Student: A tyrosine on a target helix sits among several aromatic side chains of this antibody Fv. The target is a Rap1a immunity protein domain-containing protein from Sphingomonas.

Target sequence: MGAVVLTGGALLDDCRAKGSRRERCEAYVHGVIDATTTLAQSAGGNLLCIPTSATMDQIVGSVAGFIASAPAERHMTASSLSIYALQRAYPCPE

Starting antibody: VH: EVQLQQSGPELVKPGASVKVSCKASGYKFTFHAMYWVKQSHGKSLEWIGYIYSFISLISYNQKFKGKATLTVDKSSSTAFMHLNSLTSEDSAVYYCARHTNKKTSGMDYWGQGTSVTVSS VL: DIVLTQSPASLAVSLGQRATISCKASQSVTDSLGKYLNWYQQKPGQPPKLLIYAASNRDSAIPARFSGSGSGTDFTLNIHPVQEEDAATYYCQQDLYTPWTFGGGTKLEIK

This is the structural model for those sequences.
Amino acid sequence: MGAVVLTGGALLDDCRAKGSRRERCEAYVHGVIDATTTLAQSAGGNLLCIPTSATMDQIVGSVAGFIASAPAERHMTASSLSIYALQRAYPCPE
Amino acid sequence: EVQLQQSGPELVKPGASVKVSCKASGYKFTFHAMYWVKQSHGKSLEWIGYIYSFISLISYNQKFKGKATLTVDKSSSTAFMHLNSLTSEDSAVYYCARHTNKKTSGMDYWGQGTSVTVSS
Amino acid sequence: DIVLTQSPASLAVSLGQRATISCKASQSVTDSLGKYLNWYQQKPGQPPKLLIYAASNRDSAIPARFSGSGSGTDFTLNIHPVQEEDAATYYCQQDLYTPWTFGGGTKLEIK
Repeated sequence: MGAVVLTGGALLDDCRAKGSRRERCEAYVHGVIDATTTLAQSAGGNLLCIPTSATMDQIVGSVAGFIASAPAERHMTASSLSIYALQRAYPCPE
Repeated sequence: EVQLQQSGPELVKPGASVKVSCKASGYKFTFHAMYWVKQSHGKSLEWIGYIYSFISLISYNQKFKGKATLTVDKSSSTAFMHLNSLTSEDSAVYYCARHTNKKTSGMDYWGQGTSVTVSS
Repeated sequence: DIVLTQSPASLAVSLGQRATISCKASQSVTDSLGKYLNWYQQKPGQPPKLLIYAASNRDSAIPARFSGSGSGTDFTLNIHPVQEEDAATYYCQQDLYTPWTFGGGTKLEIK
């Protein structure tokens, strides 16, 4: 089976749901954060600077809020939209 | 320190295409989204779209979808905007601008602008 | 699309006095993460320059005489005391809902 890349719209639906779908959203976003951190460090920098005090609800809220505000972009990959949303919410100082 | 240097003015005929370049220096090029903005004479600014090359994310204002194509060359830290099928409505100054590194941001550094004039 | 309506379209202010520029959005540009309203200054022949981001935060090296305020749909840029170099056109811009949009501009003259 070919893997279908998760869309921003599908992620948004999970993030708005309760129970196992919400848990799926949280795991996805956590995985995106970890992968992004690794890739940015291999490229010699940091892209996301999420404070240790940030809760998963806050982090998911920034991702879901961005995707909700950009309906024309919901067909794009959930990973790219998540990264962009997180960078806007949790940028690193230069 | 941060600089965005755009290509020079273009005078072109209707139906032609133009490619505007924006060479960035002084920051990690792929770590910031690059925005493109149109300013027609006597009119306000219009957001065209952005390209965020680290994550290969490209987003367009629907008004410019099909008109503008955004690309980058990471090795030269250069962003490009291609405008096709030019008409007099496309005559404007076009800016590239960098996404800030501040929360809930704006565009903190701008190129000098590229004048595109479509002669009838 | 969110329409940003600036008022006035132009104003003339004496040196040292206060300039007040309004920006009204057709719907709220504020959410739980922040306020998505930016202000730019543009002088003739130059690109726009970021003054204020997130409604009230000055960008680097922007003098304290520039201040921004507001939330929801109503935002204000204040310049006090106005100096000669402040003659320019000022634009508000929202970046919450795509497509991101700009106000029509307010031209400030020093009389």

How are its variants judged?

Tutor: All structures and binding outcomes here are computed predictions, with nothing measured at the bench. Each variant is compared with the parent sequence, the best design so far. Antibody residues are marked heavy or light and numbered sequentially along each chain. Your tyrosine is target Tyr84.

Student: What happens with leucine in place of heavy Phe31, which rests against target Ala40, Ala43, Gly45, Asn46 and Leu47?

Tutor: Predicted binding is greatly reduced, and the model cannot place the antibody reliably. The broad ring probably covers this helix-and-loop patch in a way leucine cannot.

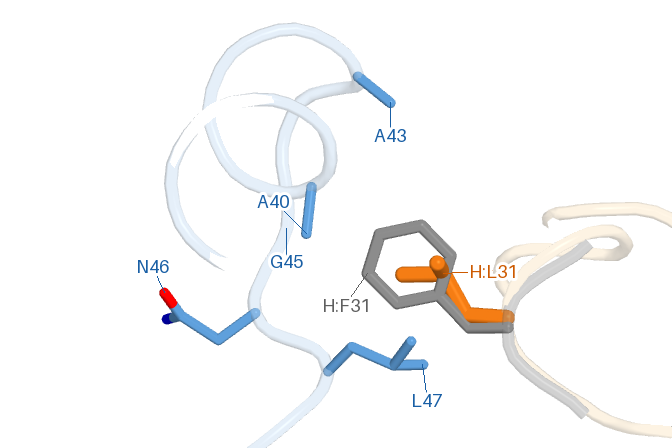
Leucine (orange) in place of heavy Phe31 (gray), with target Ala40, Ala43, Gly45, Asn46 and Leu47 in blue. The close-ups each come from a single predicted structure, whose polar contacts are dashed; the discussion ignores those that don't recur across predictions.

Student: Heavy Ser59 touches and hydrogen-bonds to target Glu73. What about methionine in its place?

Tutor: Predicted binding is essentially unchanged. Methionine reaches target Phe66, Glu73, Met76 and Tyr84, but the added surface may only offset hydrogen bonds lost here and elsewhere. Serine stays.

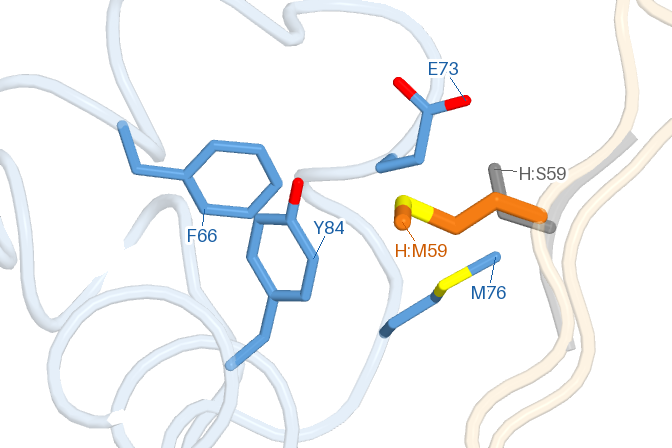
Methionine in place of heavy Ser59, with target Phe66, Glu73, Met76 and Tyr84.

Student: And tyrosine in place of that same serine?

Tutor: It scores far below the parent sequence, with no dependable bound arrangement. Since flexible methionine fits, a rigid ring may be too bulky here.

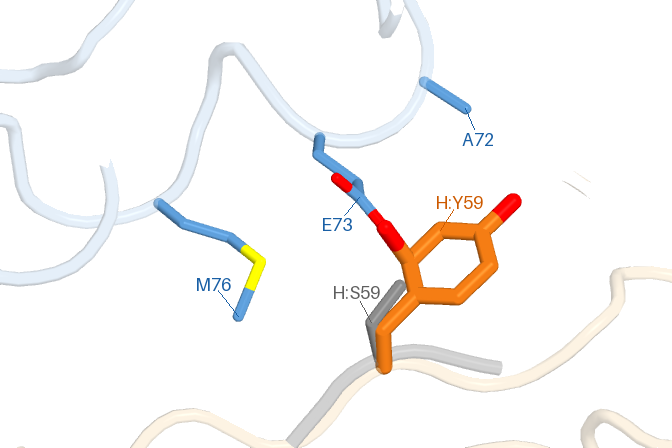
Tyrosine in place of heavy Ser59, with target Ala72, Glu73 and Met76.

Student: How does lysine fare in place of heavy Asn101, which lies against target Glu94?

Tutor: It comes out level in the prediction and is not kept. Lysine touches the same glutamate without forming a salt bridge, so the opposite charges seem to add little.

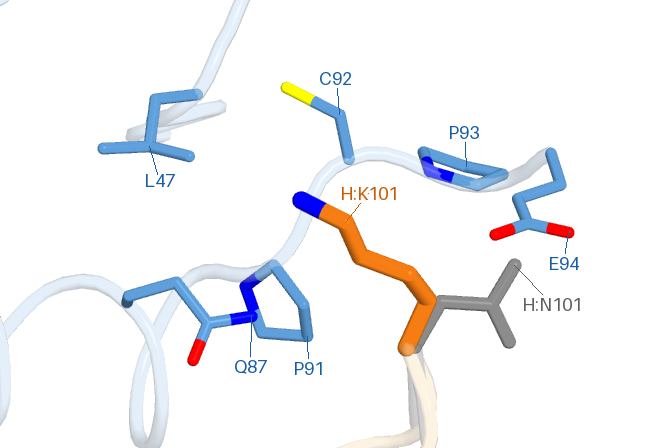
Lysine in place of heavy Asn101, with target Pro91, Cys92, Pro93 and Glu94.

Student: Back at the contact with target Glu73, what does asparagine do in place of heavy Ser59?

Tutor: Predicted affinity holds steady. Asparagine keeps the hydrogen bond and also touches target Met76, apparently doing much the same job as serine, which remains.

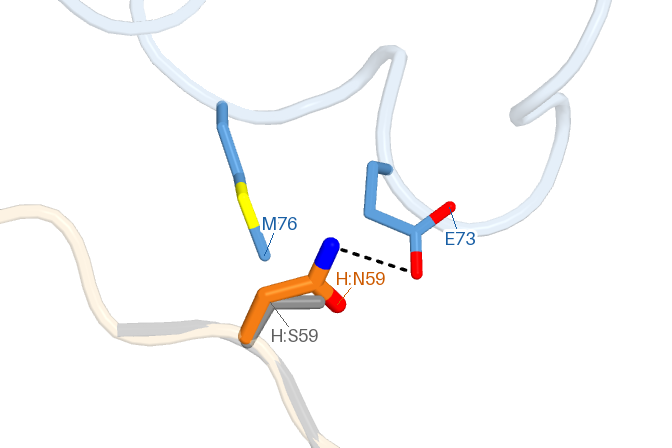
Asparagine in place of heavy Ser59, with target Glu73 and Met76.

Student: Light Thr98 only grazes target Ser69, Ala70 and Glu73. What about serine in its place?

Tutor: The two score about equally, so threonine stays. Serine settles against target Ala70 while two contacts elsewhere slip away. Threonine's methyl group seems to matter little.

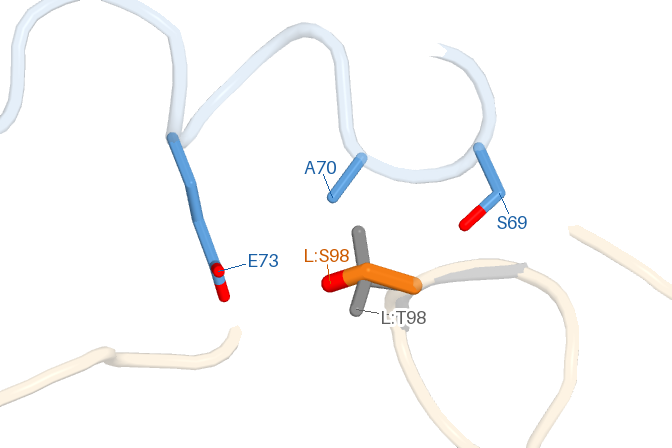
Serine in place of light Thr98, with target Ser69, Ala70 and Glu73.

Student: What follows from histidine in place of heavy Phe54, whose ring meets target Leu39, Ala40 and Leu47?

Tutor: Predicted affinity decreases sharply, and no convincing complex emerges. These target side chains are all nonpolar, so a smaller, polar ring probably suits them poorly.

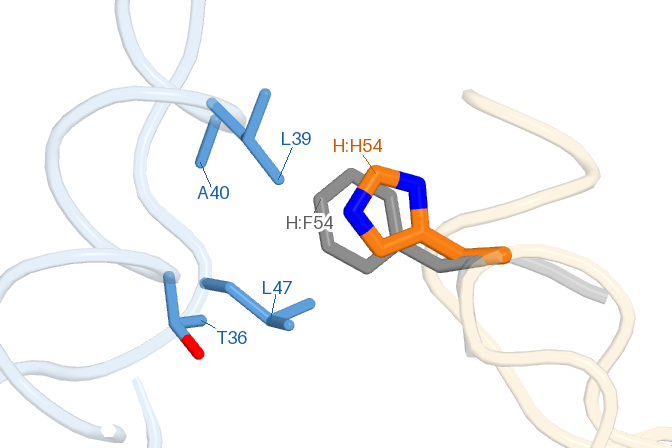
Histidine in place of heavy Phe54, with target Thr36, Leu39, Ala40 and Leu47.

Student: Heavy Leu57 leans on target Ser80 and Tyr84. What if glycine takes its place?

Tutor: Predicted binding is about the same. Glycine makes no lasting contact, but new ones elsewhere, including heavy Phe54 against target Thr36, may compensate. Leucine is retained, though it looks dispensable.

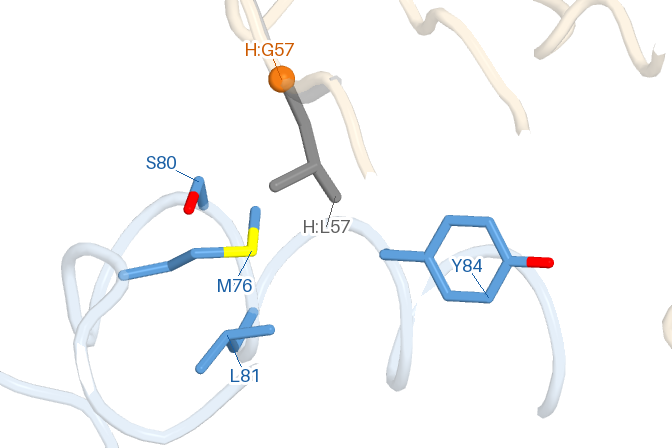
Glycine in place of heavy Leu57, with target Met76, Ser80, Leu81 and Tyr84.

Student: Light Asp95 holds target Arg88 through a salt bridge and a backbone hydrogen bond. How does tyrosine do in its place?

Tutor: By the model, this variant is far less likely to bind, and its placement is uncertain. Lost charge is one suspect, but the large ring may simply crowd the loop and displace its backbone.

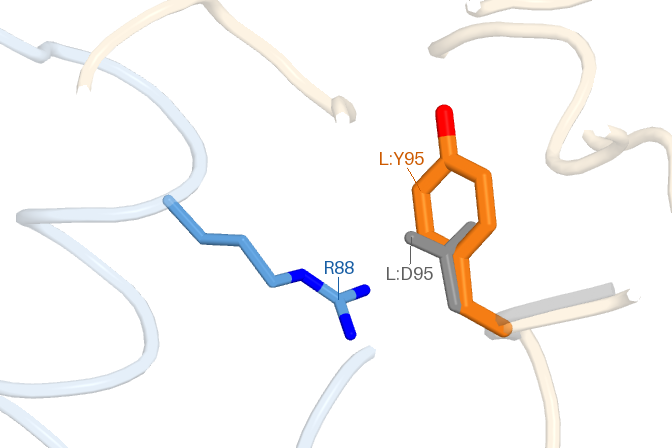
Tyrosine in place of light Asp95, with target Arg88.

Student: And tryptophan in place of light Tyr36, which just brushes target Arg88?

Tutor: Predicted binding is improved, and this becomes the parent sequence. Tryptophan lies against the arginine, plausibly because its larger ring system offers more surface to that long, positively charged side chain. Heavy Ala33 also meets target Tyr84, while heavy His32 loses its hydrogen bond to target Glu94.

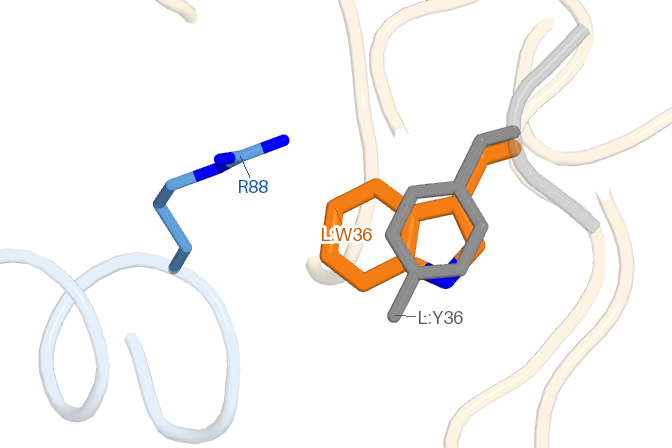
Tryptophan in place of light Tyr36, with target Arg88.

Student: What about phenylalanine in place of heavy Tyr52, together with aspartate in place of light Leu33? The tyrosine contacts target Leu47 and Tyr84, the leucine target Ser62 and Ala89.

Tutor: The pair comes out ahead in the prediction, and both replacements carry forward. Phenylalanine keeps the ring's contacts, suggesting the hydroxyl is unnecessary, and aspartate hydrogen-bonds to target Ser62, a natural partner for a carboxylate. Neither can be credited alone.

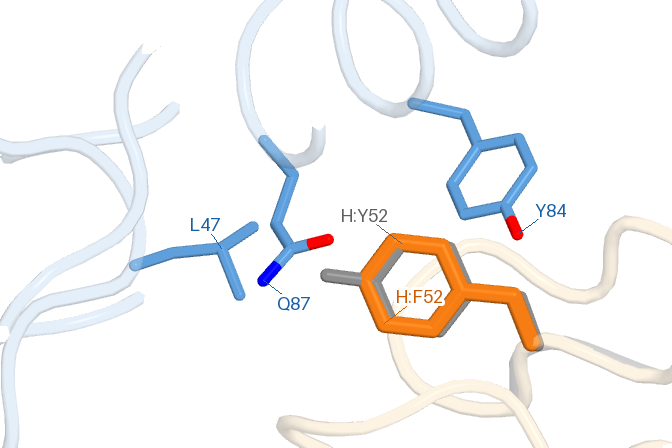
Phenylalanine in place of heavy Tyr52, with target Leu47, Tyr84 and Gln87.

Student: Heavy His99 rests on target Arg88, and heavy Lys102 skims target Pro91. What happens with isoleucine in place of the histidine and leucine in place of the lysine?

Tutor: Predicted affinity decreases, so neither is kept. Isoleucine contacts target Tyr84 instead, leucine hardly reaches the target, and neighbouring loop residues lose their hold on target Pro91 and Cys92. The loop may sit less well, through either replacement or both.

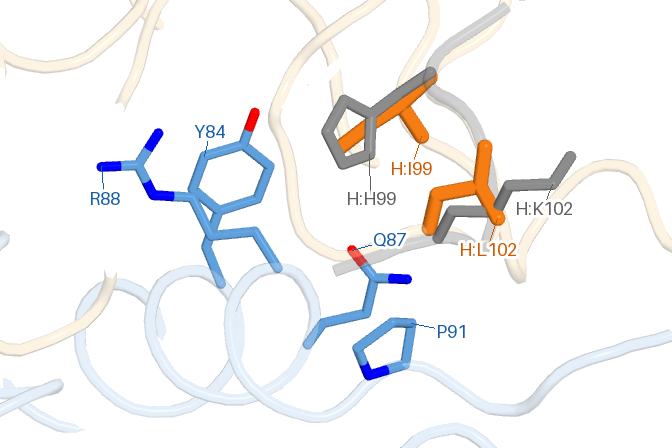
Isoleucine and leucine in place of heavy His99 and Lys102, with target Tyr84, Gln87, Arg88 and Pro91.

Student: How about serine in place of light Tyr97, which lies against target Ser69?

Tutor: Predicted binding is effectively unchanged, and tyrosine stays. The new serine hydrogen-bonds to that target residue's backbone, perhaps an even trade for the ring's contact.

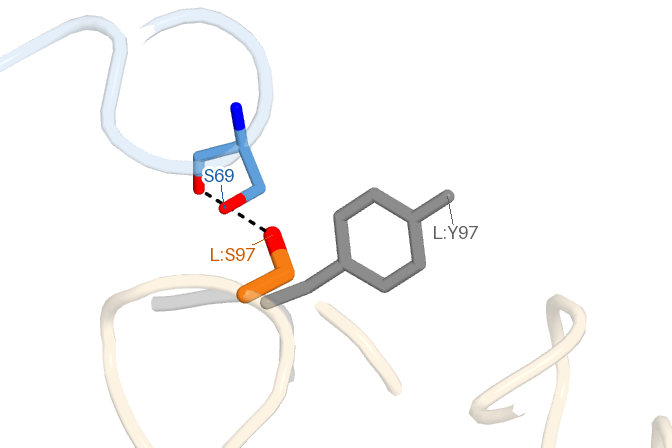
Serine in place of light Tyr97, with target Ser69.

Student: Heavy His32 now scarcely meets target Glu94. What does lysine do in its place?

Tutor: Predicted affinity increases, and lysine joins the parent sequence. It only grazes target Gln87 and Glu94, so its own contacts don't explain the gain. It may help through longer-range attraction to the glutamate or by shifting the loops: the heavy Phe31 backbone now hydrogen-bonds to target Gln87, and heavy Ser105 to target Tyr84.

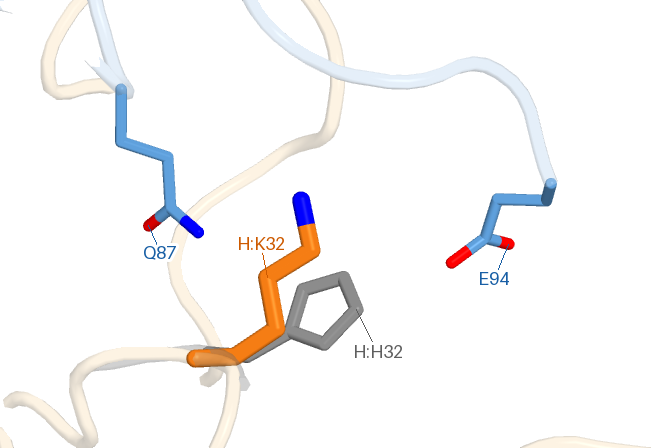
Lysine in place of heavy His32, with target Gln87 and Glu94.

Student: What about valine in place of light Asp95, which at this stage holds target Arg88 only by its backbone hydrogen bond?

Tutor: It scores level with the parent sequence, which keeps aspartate. Valine preserves the backbone bond. The charge therefore looks unnecessary in this setting, making bulk the likelier trouble with tyrosine.

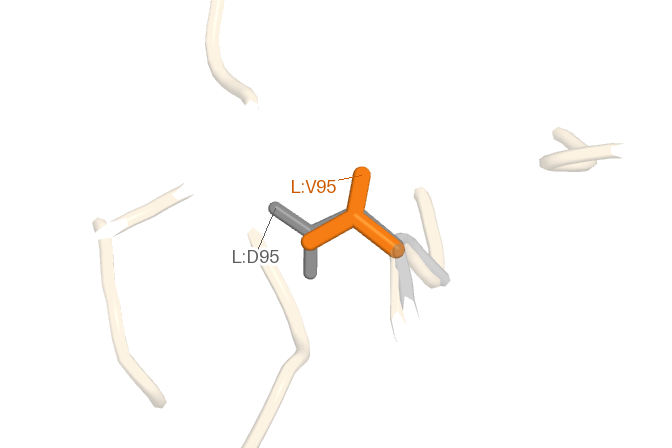
Valine in place of light Asp95.

Student: Heavy Lys103 sits against target Ala89. How does methionine fare in its place?

Tutor: Predicted binding is reduced. Methionine touches the same alanine, so the contacts offer no explanation. The positive charge may contribute at a distance.

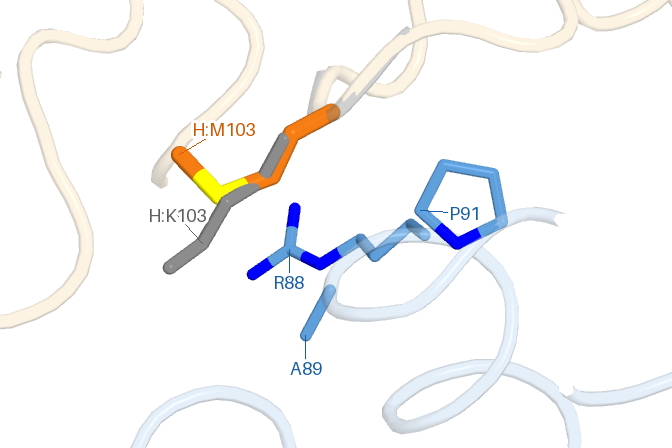
Methionine in place of heavy Lys103, with target Arg88, Ala89 and Pro91.

Student: And aspartate in place of that lysine?

Tutor: It falls far behind in the prediction. Aspartate leaves target Ala89 and only brushes target Arg88 and Pro91, while heavy Phe31 loses its bond to target Gln87. Taken with methionine, this suggests that both reach and positive charge matter.

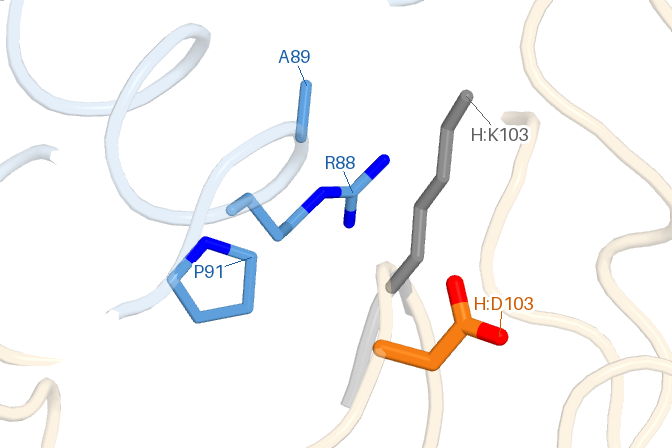
Aspartate in place of heavy Lys103, with target Arg88, Ala89 and Pro91.

Student: What about leucine in place of heavy Phe31, combined with tyrosine in place of light Trp36? The phenylalanine covers its helix-and-loop patch and bonds to target Gln87, and the tryptophan lies on target Arg88.

Tutor: This variant scores far below the parent sequence. Leucine retains only target Gly45 and Leu47, and tyrosine hardly reaches the arginine. Their shares cannot be separated here, but the earlier single replacements suggest that both shrunken contacts cost something.

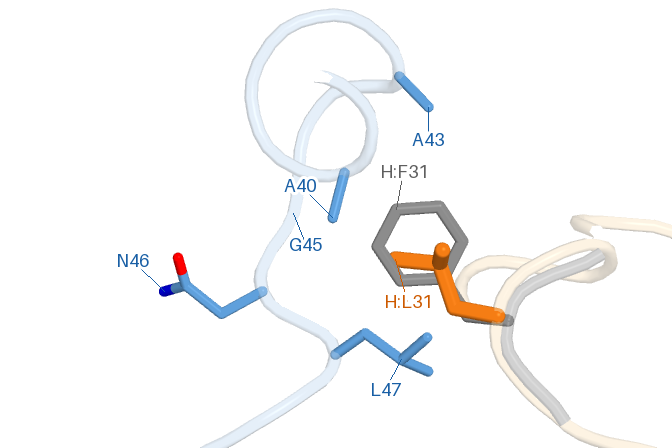
Leucine in place of heavy Phe31, with target Ala40, Ala43, Gly45, Asn46 and Leu47.

Student: Which design is best overall?

Tutor: The one carrying heavy Lys32 and Phe52 with light Asp33 and Trp36. Its predicted binding is greatly improved over the start, and its interface is modelled with confidence.

Final antibody: VH: EVQLQQSGPELVKPGASVKVSCKASGYKFTFKAMYWVKQSHGKSLEWIGYIFSFISLISYNQKFKGKATLTVDKSSSTAFMHLNSLTSEDSAVYYCARHTNKKTSGMDYWGQGTSVTVSS VL: DIVLTQSPASLAVSLGQRATISCKASQSVTDSDGKWLNWYQQKPGQPPKLLIYAASNRDSAIPARFSGSGSGTDFTLNIHPVQEEDAATYYCQQDLYTPWTFGGGTKLEIK

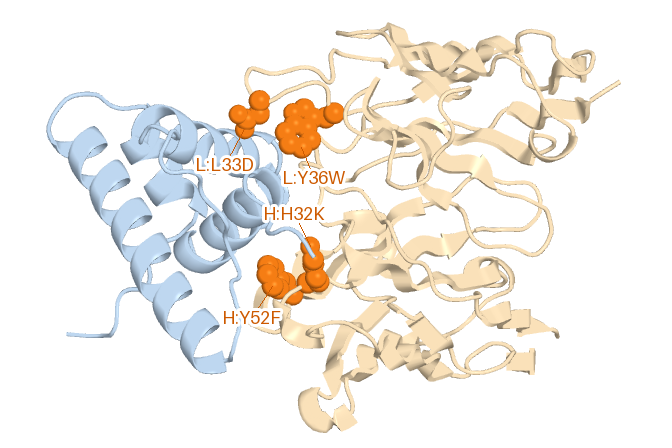
The final complex, with the target pale blue, the antibody pale orange and the replaced side chains as orange spheres.

Student: So what does this target want from a binder?

Tutor: The predictions favor nonpolar aromatic rings at heavy 31 and 54, covering the patch around target Leu47. Target Tyr84 is surrounded by heavy Tyr35, Tyr50 and Phe52 and light Trp100, while target Arg88 is best served by tryptophan at light 36, alongside a backbone hydrogen bond from light 95. They also favor lysine at heavy 32 and 103 and, as a pair, heavy Phe52 with light Asp33.

Heavy 57 and 101 and light 97 and 98 tolerate the replacements tried, as do heavy 59 and light 95 apart from bulky tyrosine. Besides those two tyrosines, the predictions argue against leucine at heavy 31, histidine at heavy 54, making heavy 99 and 102 aliphatic together, and removing or especially reversing the charge at heavy 103.